Mutations in a nanobody modelled against a DUF3219 protein

The target is a DUF3219 domain-containing protein from Geomicrobium.

Target sequence: MIHIKLDDNHIEAMDWAEDDQSIHFTFQVHSNDYHAVTTLLYRQRFLVTIPDQNRSFNGSIINYSTSITNLYEPDQVGTFSLTLQKEGDVHEA

Starting nanobody, numbered sequentially along the chain: QVQLQESGGGLVQAGGSLRLSCAASGSIVSRSTMTWYRQAPGKQREWVATMLLDGRTLYASSVEGRFTLSRDNAKNTVYLQMNSLKPEDTAVYYCNLSRFLDEYWGQGTQVTVSS

Here is the predicted structure of the unmutated complex.
Amino acid sequence: MIHIKLDDNHIEAMDWAEDDQSIHFTFQVHSNDYHAVTTLLYRQRFLVTIPDQNRSFNGSIINYSTSITNLYEPDQVGTFSLTLQKEGDVHEA
Amino acid sequence: QVQLQESGGGLVQAGGSLRLSCAASGSIVSRSTMTWYRQAPGKQREWVATMLLDGRTLYASSVEGRFTLSRDNAKNTVYLQMNSLKPEDTAVYYCNLSRFLDEYWGQGTQVTVSS
């Protein structure tokens, strides 16, 4: 688990994978917060901050997906999967 | 204005047990990811354990089998039961309650394990 921020939004990230070009992670969202998540994803670009590693970088969405299905139950928990392309480093391969 | 208060830290001999509590001042525990972190002097803060929104628990390999998370939603409190404590478990332990737009940290509780 890694604590990160996308702009001012706090995420406990699971399944973290990172290379020179991109990051990938998953996080859980309660259904009460789905609107806030989709609103954030509409921005397309974020300052990614990893406080415990003292680093930050800009990232833009390559893709995302969610485990939420057409369930009729209230108080659902979904998993979002997010892949961001790193920006700001001019020394890409 | 949610506030978190950790408690239950202290001095214990190696092999001993402690139970940490993280009490929230609001009805947030049932809809938040709860994570314990710890930080020893001169080291980076490290992840210890997380209770996910769906109730699954995840543990760092260094504590798996020795530490157990639980929660009491009626009391807005999360617990970390720490058994078979080792000197390397010595740290300030912080609880974190996180929703997508909201994050709350406690002030930390000291755990000291003597050999």
């Amino acid at each position: 688990m890694i604590h990160i921020k996308l702009d001012d939004n706090h995420i406990e990230a699971m399944d973290w994978a990172e290379d020179d070009q991109s990051i990938h992670f998953t996080f859980q969202v309660h259904s009460n917060d789905y609107h806030a998540v989709t609103t954030l994803l509409y921005r397309q670009r974020f300052l990614v901050t990893i406080p415990d590693q003292n680093r930050s970088f800009n990232g833009s969405i390559i893709n995302y997906s969610t485990s939420i299905t057409n369930l009729y139950e209230p108080d659902q928990v979904g998993t979002f999967s997010l892949t961001l392309q790193k920006e700001g480093d001019v020394h890409e391969a | 204005q949610v506030q978190l208060q950790e408690s239950g830290g202290g001095l214990v001999q190696a092999g001993g047990s402690l139970r940490l509590s993280c009490a929230a001042s609001g009805s947030i525990v049932s809809r938040s990811t709860m994570t314990w972190y710890r930080q020893a002097p001169g080291k980076q803060r490290e992840w210890v354990a997380t209770m996910l929104l769906d109730g699954r628990t995840l543990y760092a390999s260094s504590v798996e089998g020795r530490f157990t998370l639980s929660r009491d939603n009626a009391k807005n409190t999360v617990y970390l039961q720490m058994n078979s404590l080792k000197p390397e478990d010595t740290a300030v332990y912080y609880c974190n309650l996180s929703r997508f737009l909201d994050e709350y940290w406690g002030q930390g509780t000291q755990v000291t394990v003597s050999s």

Every structure and binding outcome described here is computed rather than measured.

Round 1 tests E103T in the binder's CDR3, and predicted affinity is essentially unchanged. Glu103 hydrogen-bonds to and rests against the target's strand residues His3 and His10, whereas the shorter threonine only contacts His10. The binder's Phe100 also loses its backbone hydrogen bond to His10. The glutamate appears dispensable, but the starting design remains the baseline.

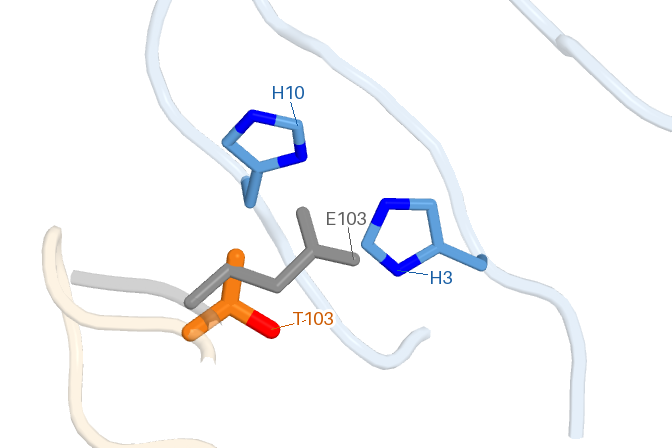
E103T beside target His3 and His10, with the old side chain gray, the new one orange and target residues blue. Dashes in these pictures mark polar contacts in a single prediction; the text follows the consensus of the predictions, so the two can differ.

Round 2 combines T33N in CDR1 with E103S and comes out ahead in the prediction. Asn33 lies against the target's Glu12, as threonine did, and Ser103 retains only the contact with target His10. The binder's Ser98 gains a hydrogen bond to Glu12, and its Phe100 reaches target Val29. These indirect gains may explain the result, though neither mutation is isolated. Both enter the baseline.

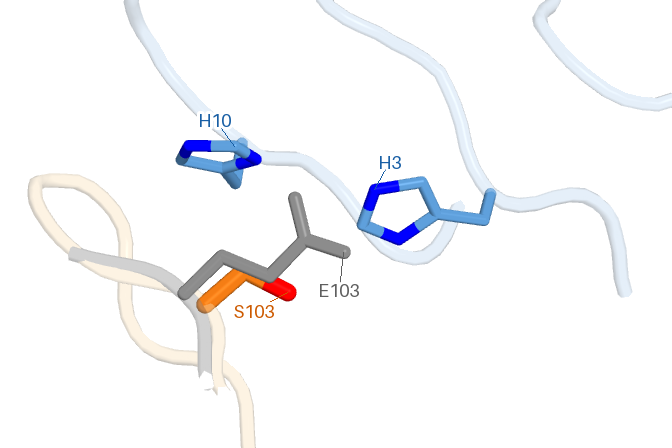
E103S with target His3 and His10.

In round 3, N33R with the CDR2 mutations T50L and L52Y is expected to reduce affinity sharply. The baseline residues cover the target's Met1, Glu12, Met14 and Gln28, but the variant has no reliable placement. Arginine could in principle pair with Glu12, yet enlarging all three side chains may overcrowd this patch. The set is discarded.

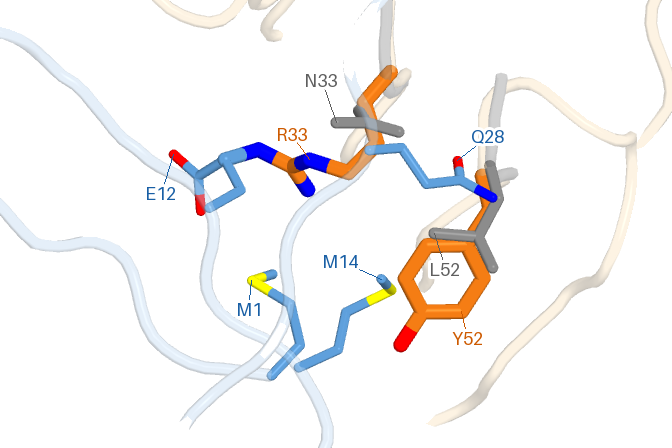
L52Y and N33R near target Met1, Glu12, Met14 and Gln28.

Round 4 takes L52Y alone, which comes out level with the baseline. Tyrosine keeps the leucine's contacts with target Met1 and Met14, trades Gln28 for Glu12 and Ala13, and hydrogen-bonds to the Ala13 backbone. The binder's Tyr37 loses its hydrogen bond to Glu12, perhaps offsetting the gain. The mutation is not kept, but it does not by itself account for round 3.

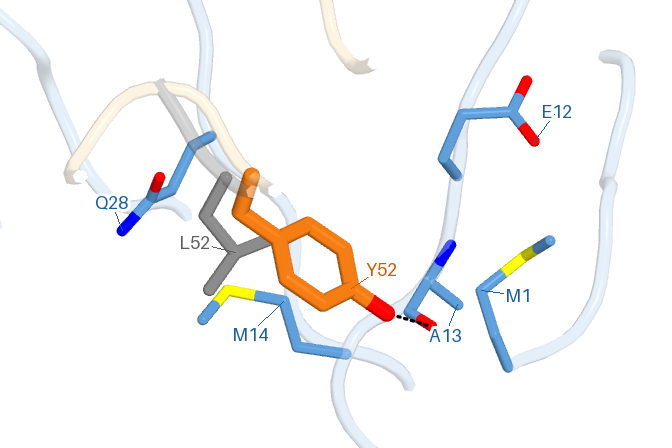
L52Y among target Met1, Glu12, Ala13, Met14 and Gln28.

T50L and the CDR3 mutation S98I, paired in round 5, fall far behind in the prediction and are dropped. No dependable complex emerges. In the baseline, Thr50 touches the target's Met1 and Ser98 hydrogen-bonds to its Glu12. Isoleucine cannot supply that bond and would put a hydrophobic group beside a carboxylate, although T50L, shared with round 3, is also suspect.

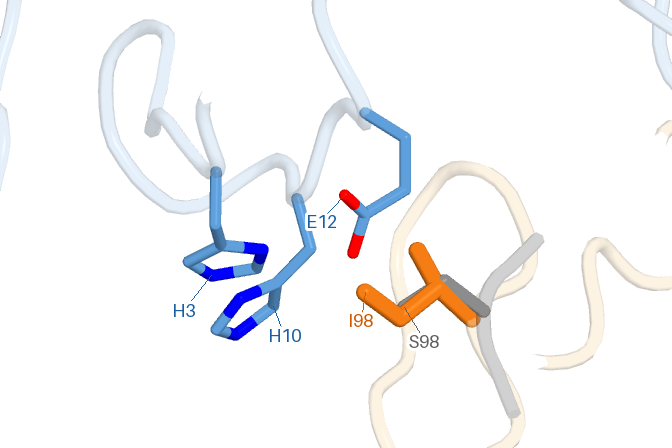
S98I near target His3, His10 and Glu12.

Round 6 brings together S32F in CDR1, L52Y and L101S in CDR3, a set expected to enhance affinity. Binder position 32 has no consistent target contact before or after. Tyr52 covers target Met1, Glu12 and Met14. Ser101 replaces a nonpolar contact with target Ala36 by a hydrogen bond to the helix residue Asp33, although the binder's Arg99 loses its salt bridge there. A hydroxyl suits that acidic neighbor, but the credit cannot be apportioned. All three are carried forward.

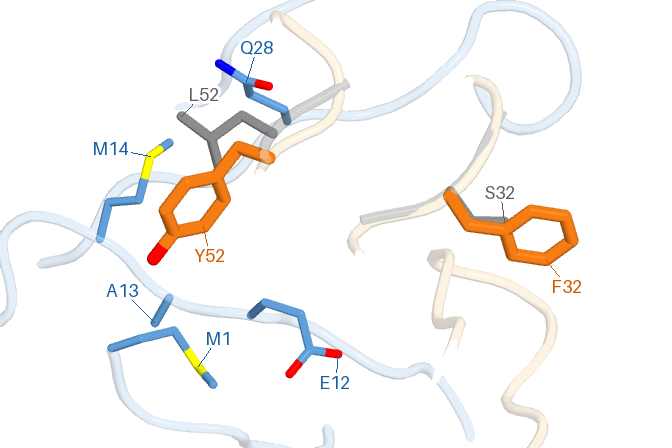
L52Y and S32F, shown with target Met1, Glu12, Ala13, Met14 and Gln28.

The single CDR2 mutation L58Q in round 7 comes out ahead in the prediction and joins the baseline. Leucine simply leans on the target's Met1, while glutamine hydrogen-bonds to the backbones of Met1 and Met14. Its amide probably helps by satisfying exposed main-chain groups that leucine cannot. The binder's Asn33 also gains a hydrogen bond to target Glu12, and its Arg99 recovers the salt bridge to target Asp33.

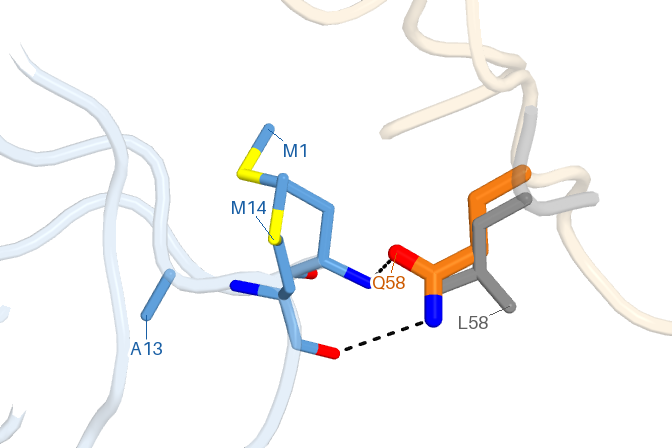
L58Q beside target Met1, Ala13 and Met14.

Round 8 introduces Y52L and, in CDR3, R99L, which together are expected to reduce affinity substantially. Leu52 exchanges target Glu12 for Gln28. Leu99 still touches target Asp33 but cannot pair with its charge, a role the binder's Arg31 takes up. The binder's Gln58 and Asn33 also lose their hydrogen bonds to the target. The loss of polar contacts is a plausible cause, and neither mutation is retained.

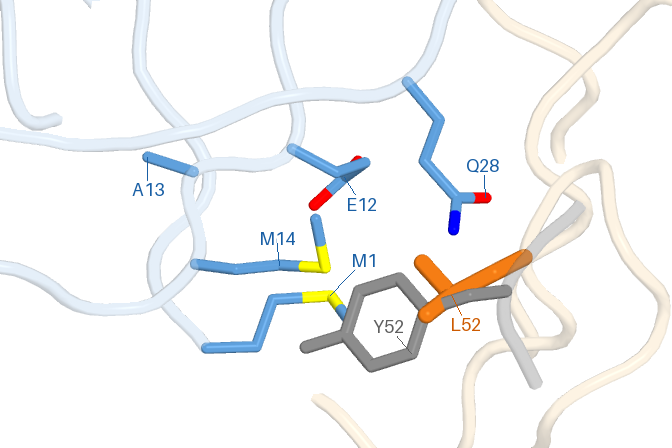
Y52L among target Met1, Glu12, Ala13, Met14 and Gln28.

With D54Y in CDR2 and S101T, round 9 ends far behind in the prediction. The variant cannot be placed with confidence and is set aside. Baseline Asp54 hydrogen-bonds to the target's strand residue Gln28 through both backbone and side chain, and Ser101 bonds to target Asp33. Threonine preserves a hydroxyl, so the bulky tyrosine seems the likelier disruption, though this is untested.

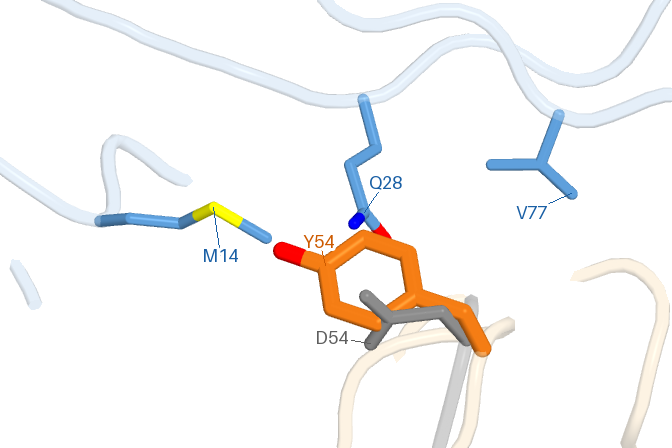
D54Y laid onto the earlier design's pose, near target Met14, Gln28 and Val77.

Round 10 tests N33S, Y52L and D54N, and a large reduction in affinity is expected. Ser33 only grazes the target's Glu12, to which asparagine hydrogen-bonded. Leu52 gives up target Met1 and Glu12, and Asn54 holds Gln28 by a backbone hydrogen bond alone. The binder's Gln58 and Ser98 lose their hydrogen bonds too. New bonds from framework residues Tyr37 and Gln44 apparently do not compensate, and the baseline stands.

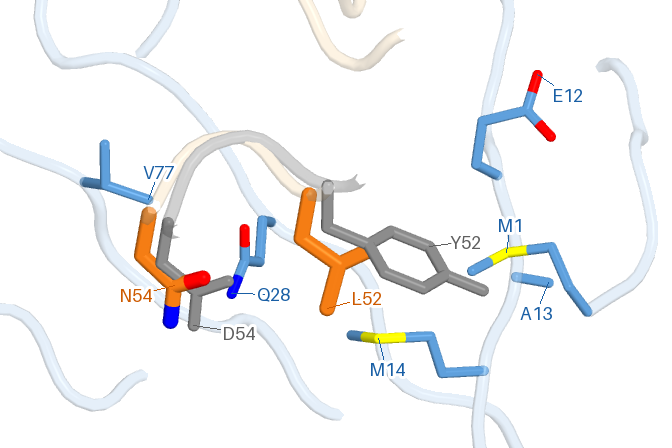
Y52L and D54N with target Met1, Glu12, Ala13, Met14, Gln28 and Val77.

Round 11 applies just Y52L and D54N, and also comes out far behind in the prediction. Asn54 reproduces the aspartate's contacts with target Gln28, while Leu52 loses target Glu12. As in rounds 8 and 10, the binder's Gln58 and position 33 make none of their baseline hydrogen bonds. Tyr52 may therefore support this network once Gln58 is present, despite being neutral in round 4, although losing the charge at position 54 could also contribute. The pair is rejected.

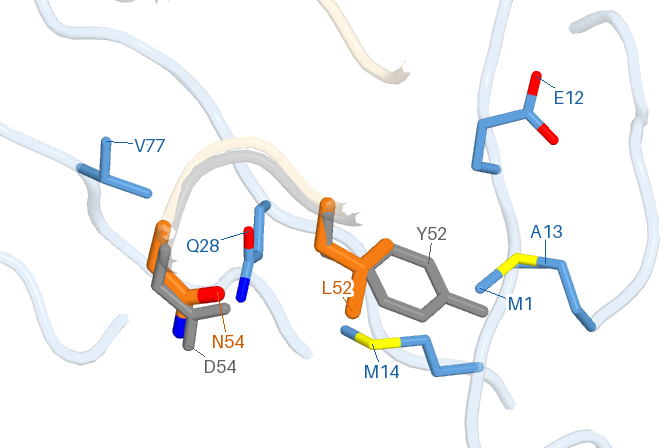
Y52L and D54N near target Met1, Glu12, Ala13, Met14, Gln28 and Val77.

In round 12, the CDR3 mutations R99Y and S103Y are expected to enhance affinity. Tyr99 replaces the salt bridge to target Asp33 with a hydrogen bond, lies against target His30 and bonds to its backbone. Tyr103 spans target His3 and His10, where serine reached only His10. The binder's Phe100 shifts, gaining target Val29 but leaving Ile11, Asp33 and Ala36. Aromatic rings offer broad surfaces to histidines, which may explain the joint gain. Both mutations pass into the baseline.

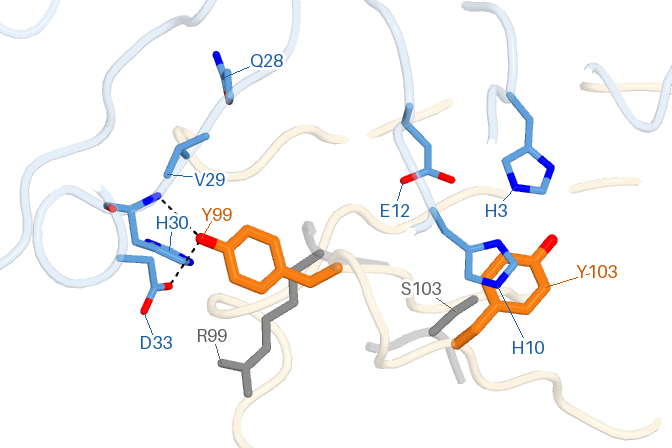
R99Y and S103Y with target His3, His10, Glu12, Gln28, Val29, His30 and Asp33.

R31Y in CDR1, the only mutation in round 13, is expected to leave affinity about the same. Tyrosine keeps the backbone hydrogen bond to target His30, adds contact with that residue and turns the salt bridge to target Asp33 into a hydrogen bond. The binder's Gln58 loses its bond to target Met14. A positive charge thus seems optional at position 31, but the baseline keeps arginine.

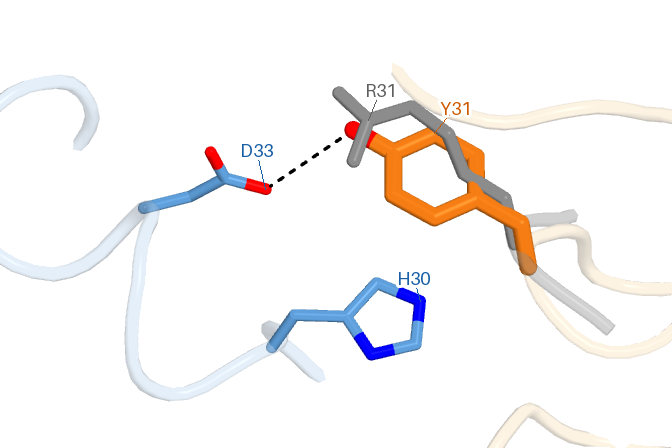
R31Y beside target His30 and Asp33.

Round 14 pairs T35R in CDR1 with D54F, and the design trails far behind in the prediction, without a credible binding geometry. Thr35 lies just within reach of target Met1 and Glu12, possibly leaving too little room for arginine. Phenylalanine lacks the polar side chain with which Asp54 engages target Gln28. Either could be responsible, and neither is kept.

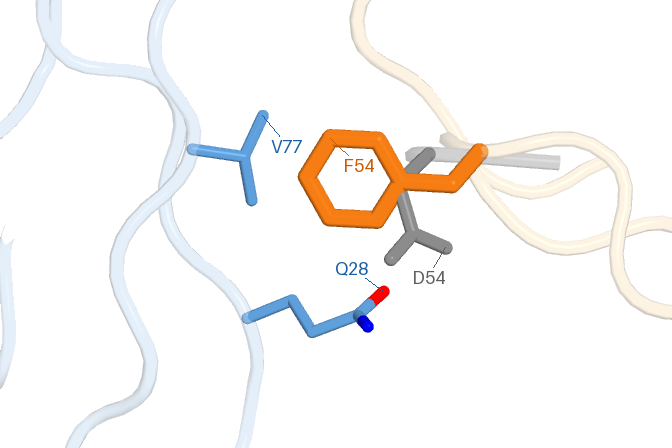
D54F near target Gln28 and Val77.

A steep reduction in affinity is expected from D54Y and S98Y in round 15. The model finds no convincing complex. Both mutations replace a small hydrogen-bonding residue with a large ring, one facing target Gln28 and the other target Glu12. Tyrosine has a hydroxyl but holds it much farther from the backbone, so it probably cannot reproduce these close bonds. The baseline is unchanged.

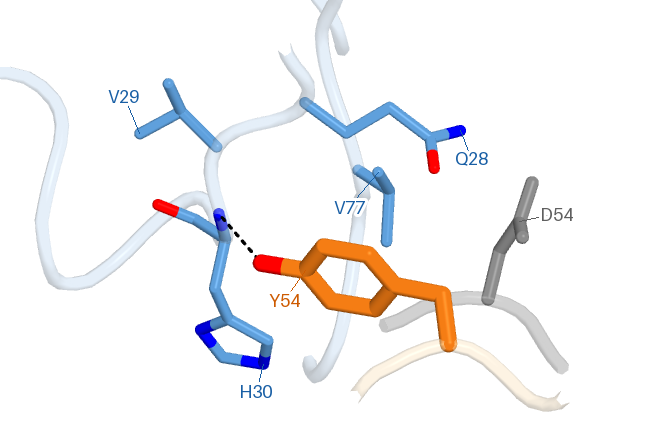
D54Y near target Gln28, Val29, His30 and Val77.

Round 16, with R31D and the CDR2 mutation L53R, comes out far behind in the prediction and is discarded. Its position on the target is unresolved. Aspartate would put a negative charge near target Asp33, the former partner of Arg31. Arginine would bring a charge into the partly hydrophobic site that Leu53 fills among target Gln28, Val29, His30 and Val77. Both look unfavorable, but their effects are not separated.

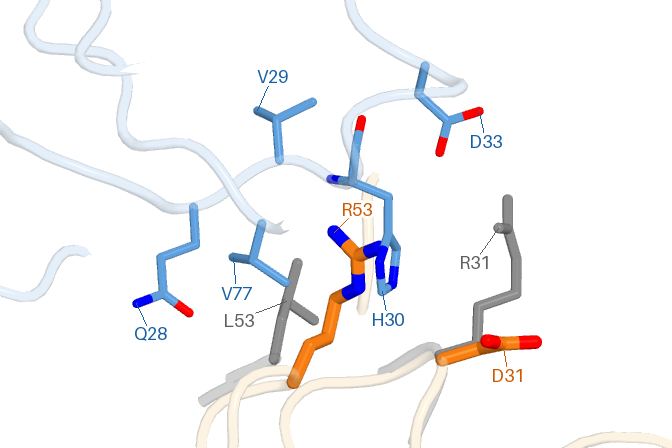
L53R and R31D laid onto the earlier design's pose, near target Gln28, Val29, His30, Asp33 and Val77.

N33D and Y52F, made in round 17, are expected to reduce affinity greatly. The nanobody adopts a different pose, with its Asp33 hydrogen-bonding to target Tyr34, Tyr42 and Tyr72 and its Phe52 against target His35, Thr38 and Tyr42. Both positions previously touched target Glu12, so repulsion between carboxylates may disfavor the original site, though the missing tyrosine hydroxyl could also matter. The pair is not adopted.

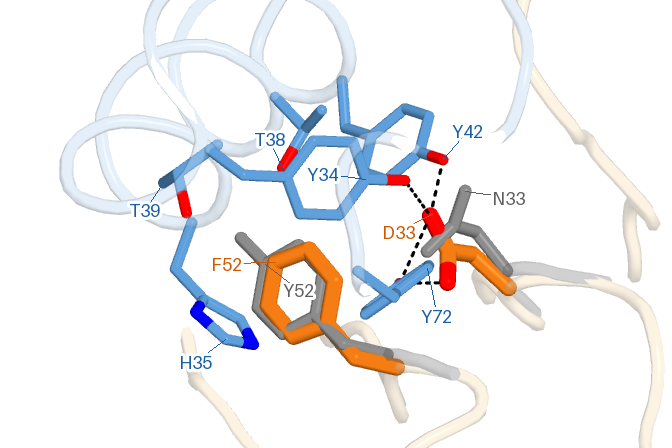
Y52F and N33D, with the old binder laid onto the new pose, near target Tyr34, His35, Thr38, Thr39, Tyr42 and Tyr72.

Round 18 combines R56W in CDR2 with S98L and Y103S, and lands far behind in the prediction. No trustworthy pose results, and the baseline holds. Arg56 only brushes target Met14, so its contacts say little about tryptophan. Leu98 cannot hydrogen-bond to target Glu12, and Ser103 removes the ring covering target His3 and His10. Serine at 103 is tolerated in earlier baselines, which points suspicion toward the other mutations.

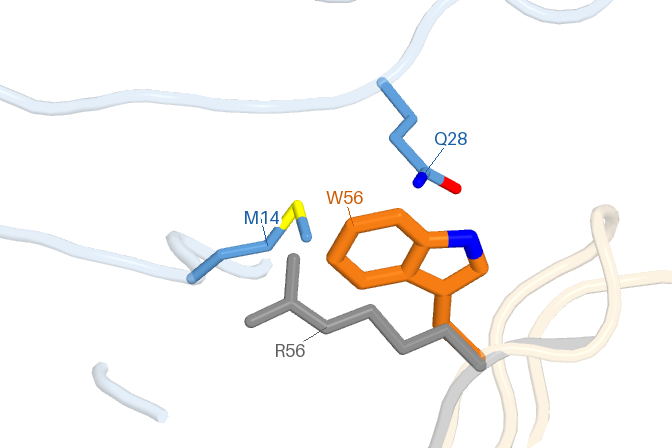
R56W laid onto the earlier design's pose, near target Met14 and Gln28.

The best design overall is that of round 12, carrying S32F, T33N, L52Y, L58Q, R99Y, L101S and E103Y relative to the start. It comes out far ahead of the starting nanobody in the prediction, with a confidently modelled interface.

Final sequence: QVQLQESGGGLVQAGGSLRLSCAASGSIVSRFNMTWYRQAPGKQREWVATMYLDGRTQYASSVEGRFTLSRDNAKNTVYLQMNSLKPEDTAVYYCNLSYFSDYYWGQGTQVTVSS

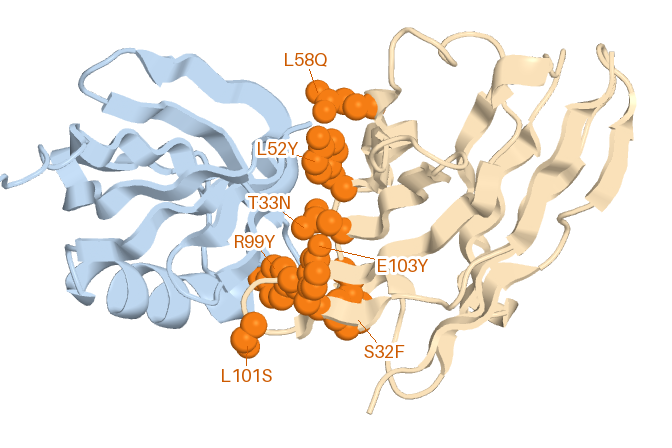
The whole final complex, with the target pale blue, the binder pale orange and side chains that differ from the start as orange spheres.

The predictions favor a binder with hydrophobic anchors surrounded by well-placed hydrogen bonds. Binder Phe100 sits against target Phe27, Val29, Val37 and Leu40 and pairs with the His10 backbone, while binder Leu53 covers Val29, His30 and Val77. Phe100 is never varied, so its importance is inferred from contacts. Around target Met1 and Met14, the favored residues are glutamine at binder position 58, the only improvement traced to a single mutation, and tyrosine at 52, alongside Trp47 and Thr50. Tyrosines at 99 and 103 together suit the target's histidines.

The target's acidic residues appear to want polar or positive partners: small, uncharged Asn33 and Ser98 for Glu12, Tyr99 and either arginine or tyrosine at 31 for Asp33, and framework Arg45 for Asp52. Target Gln28 is best served here by binder Asp54. The predictions argue against larger side chains at binder positions 35, 50, 54 and 98, acidic residues at 31 or 33, arginine at 53, and a return to leucine at 52 once Gln58 is present. Each of these cautions rests on combined mutations, so none is established in isolation.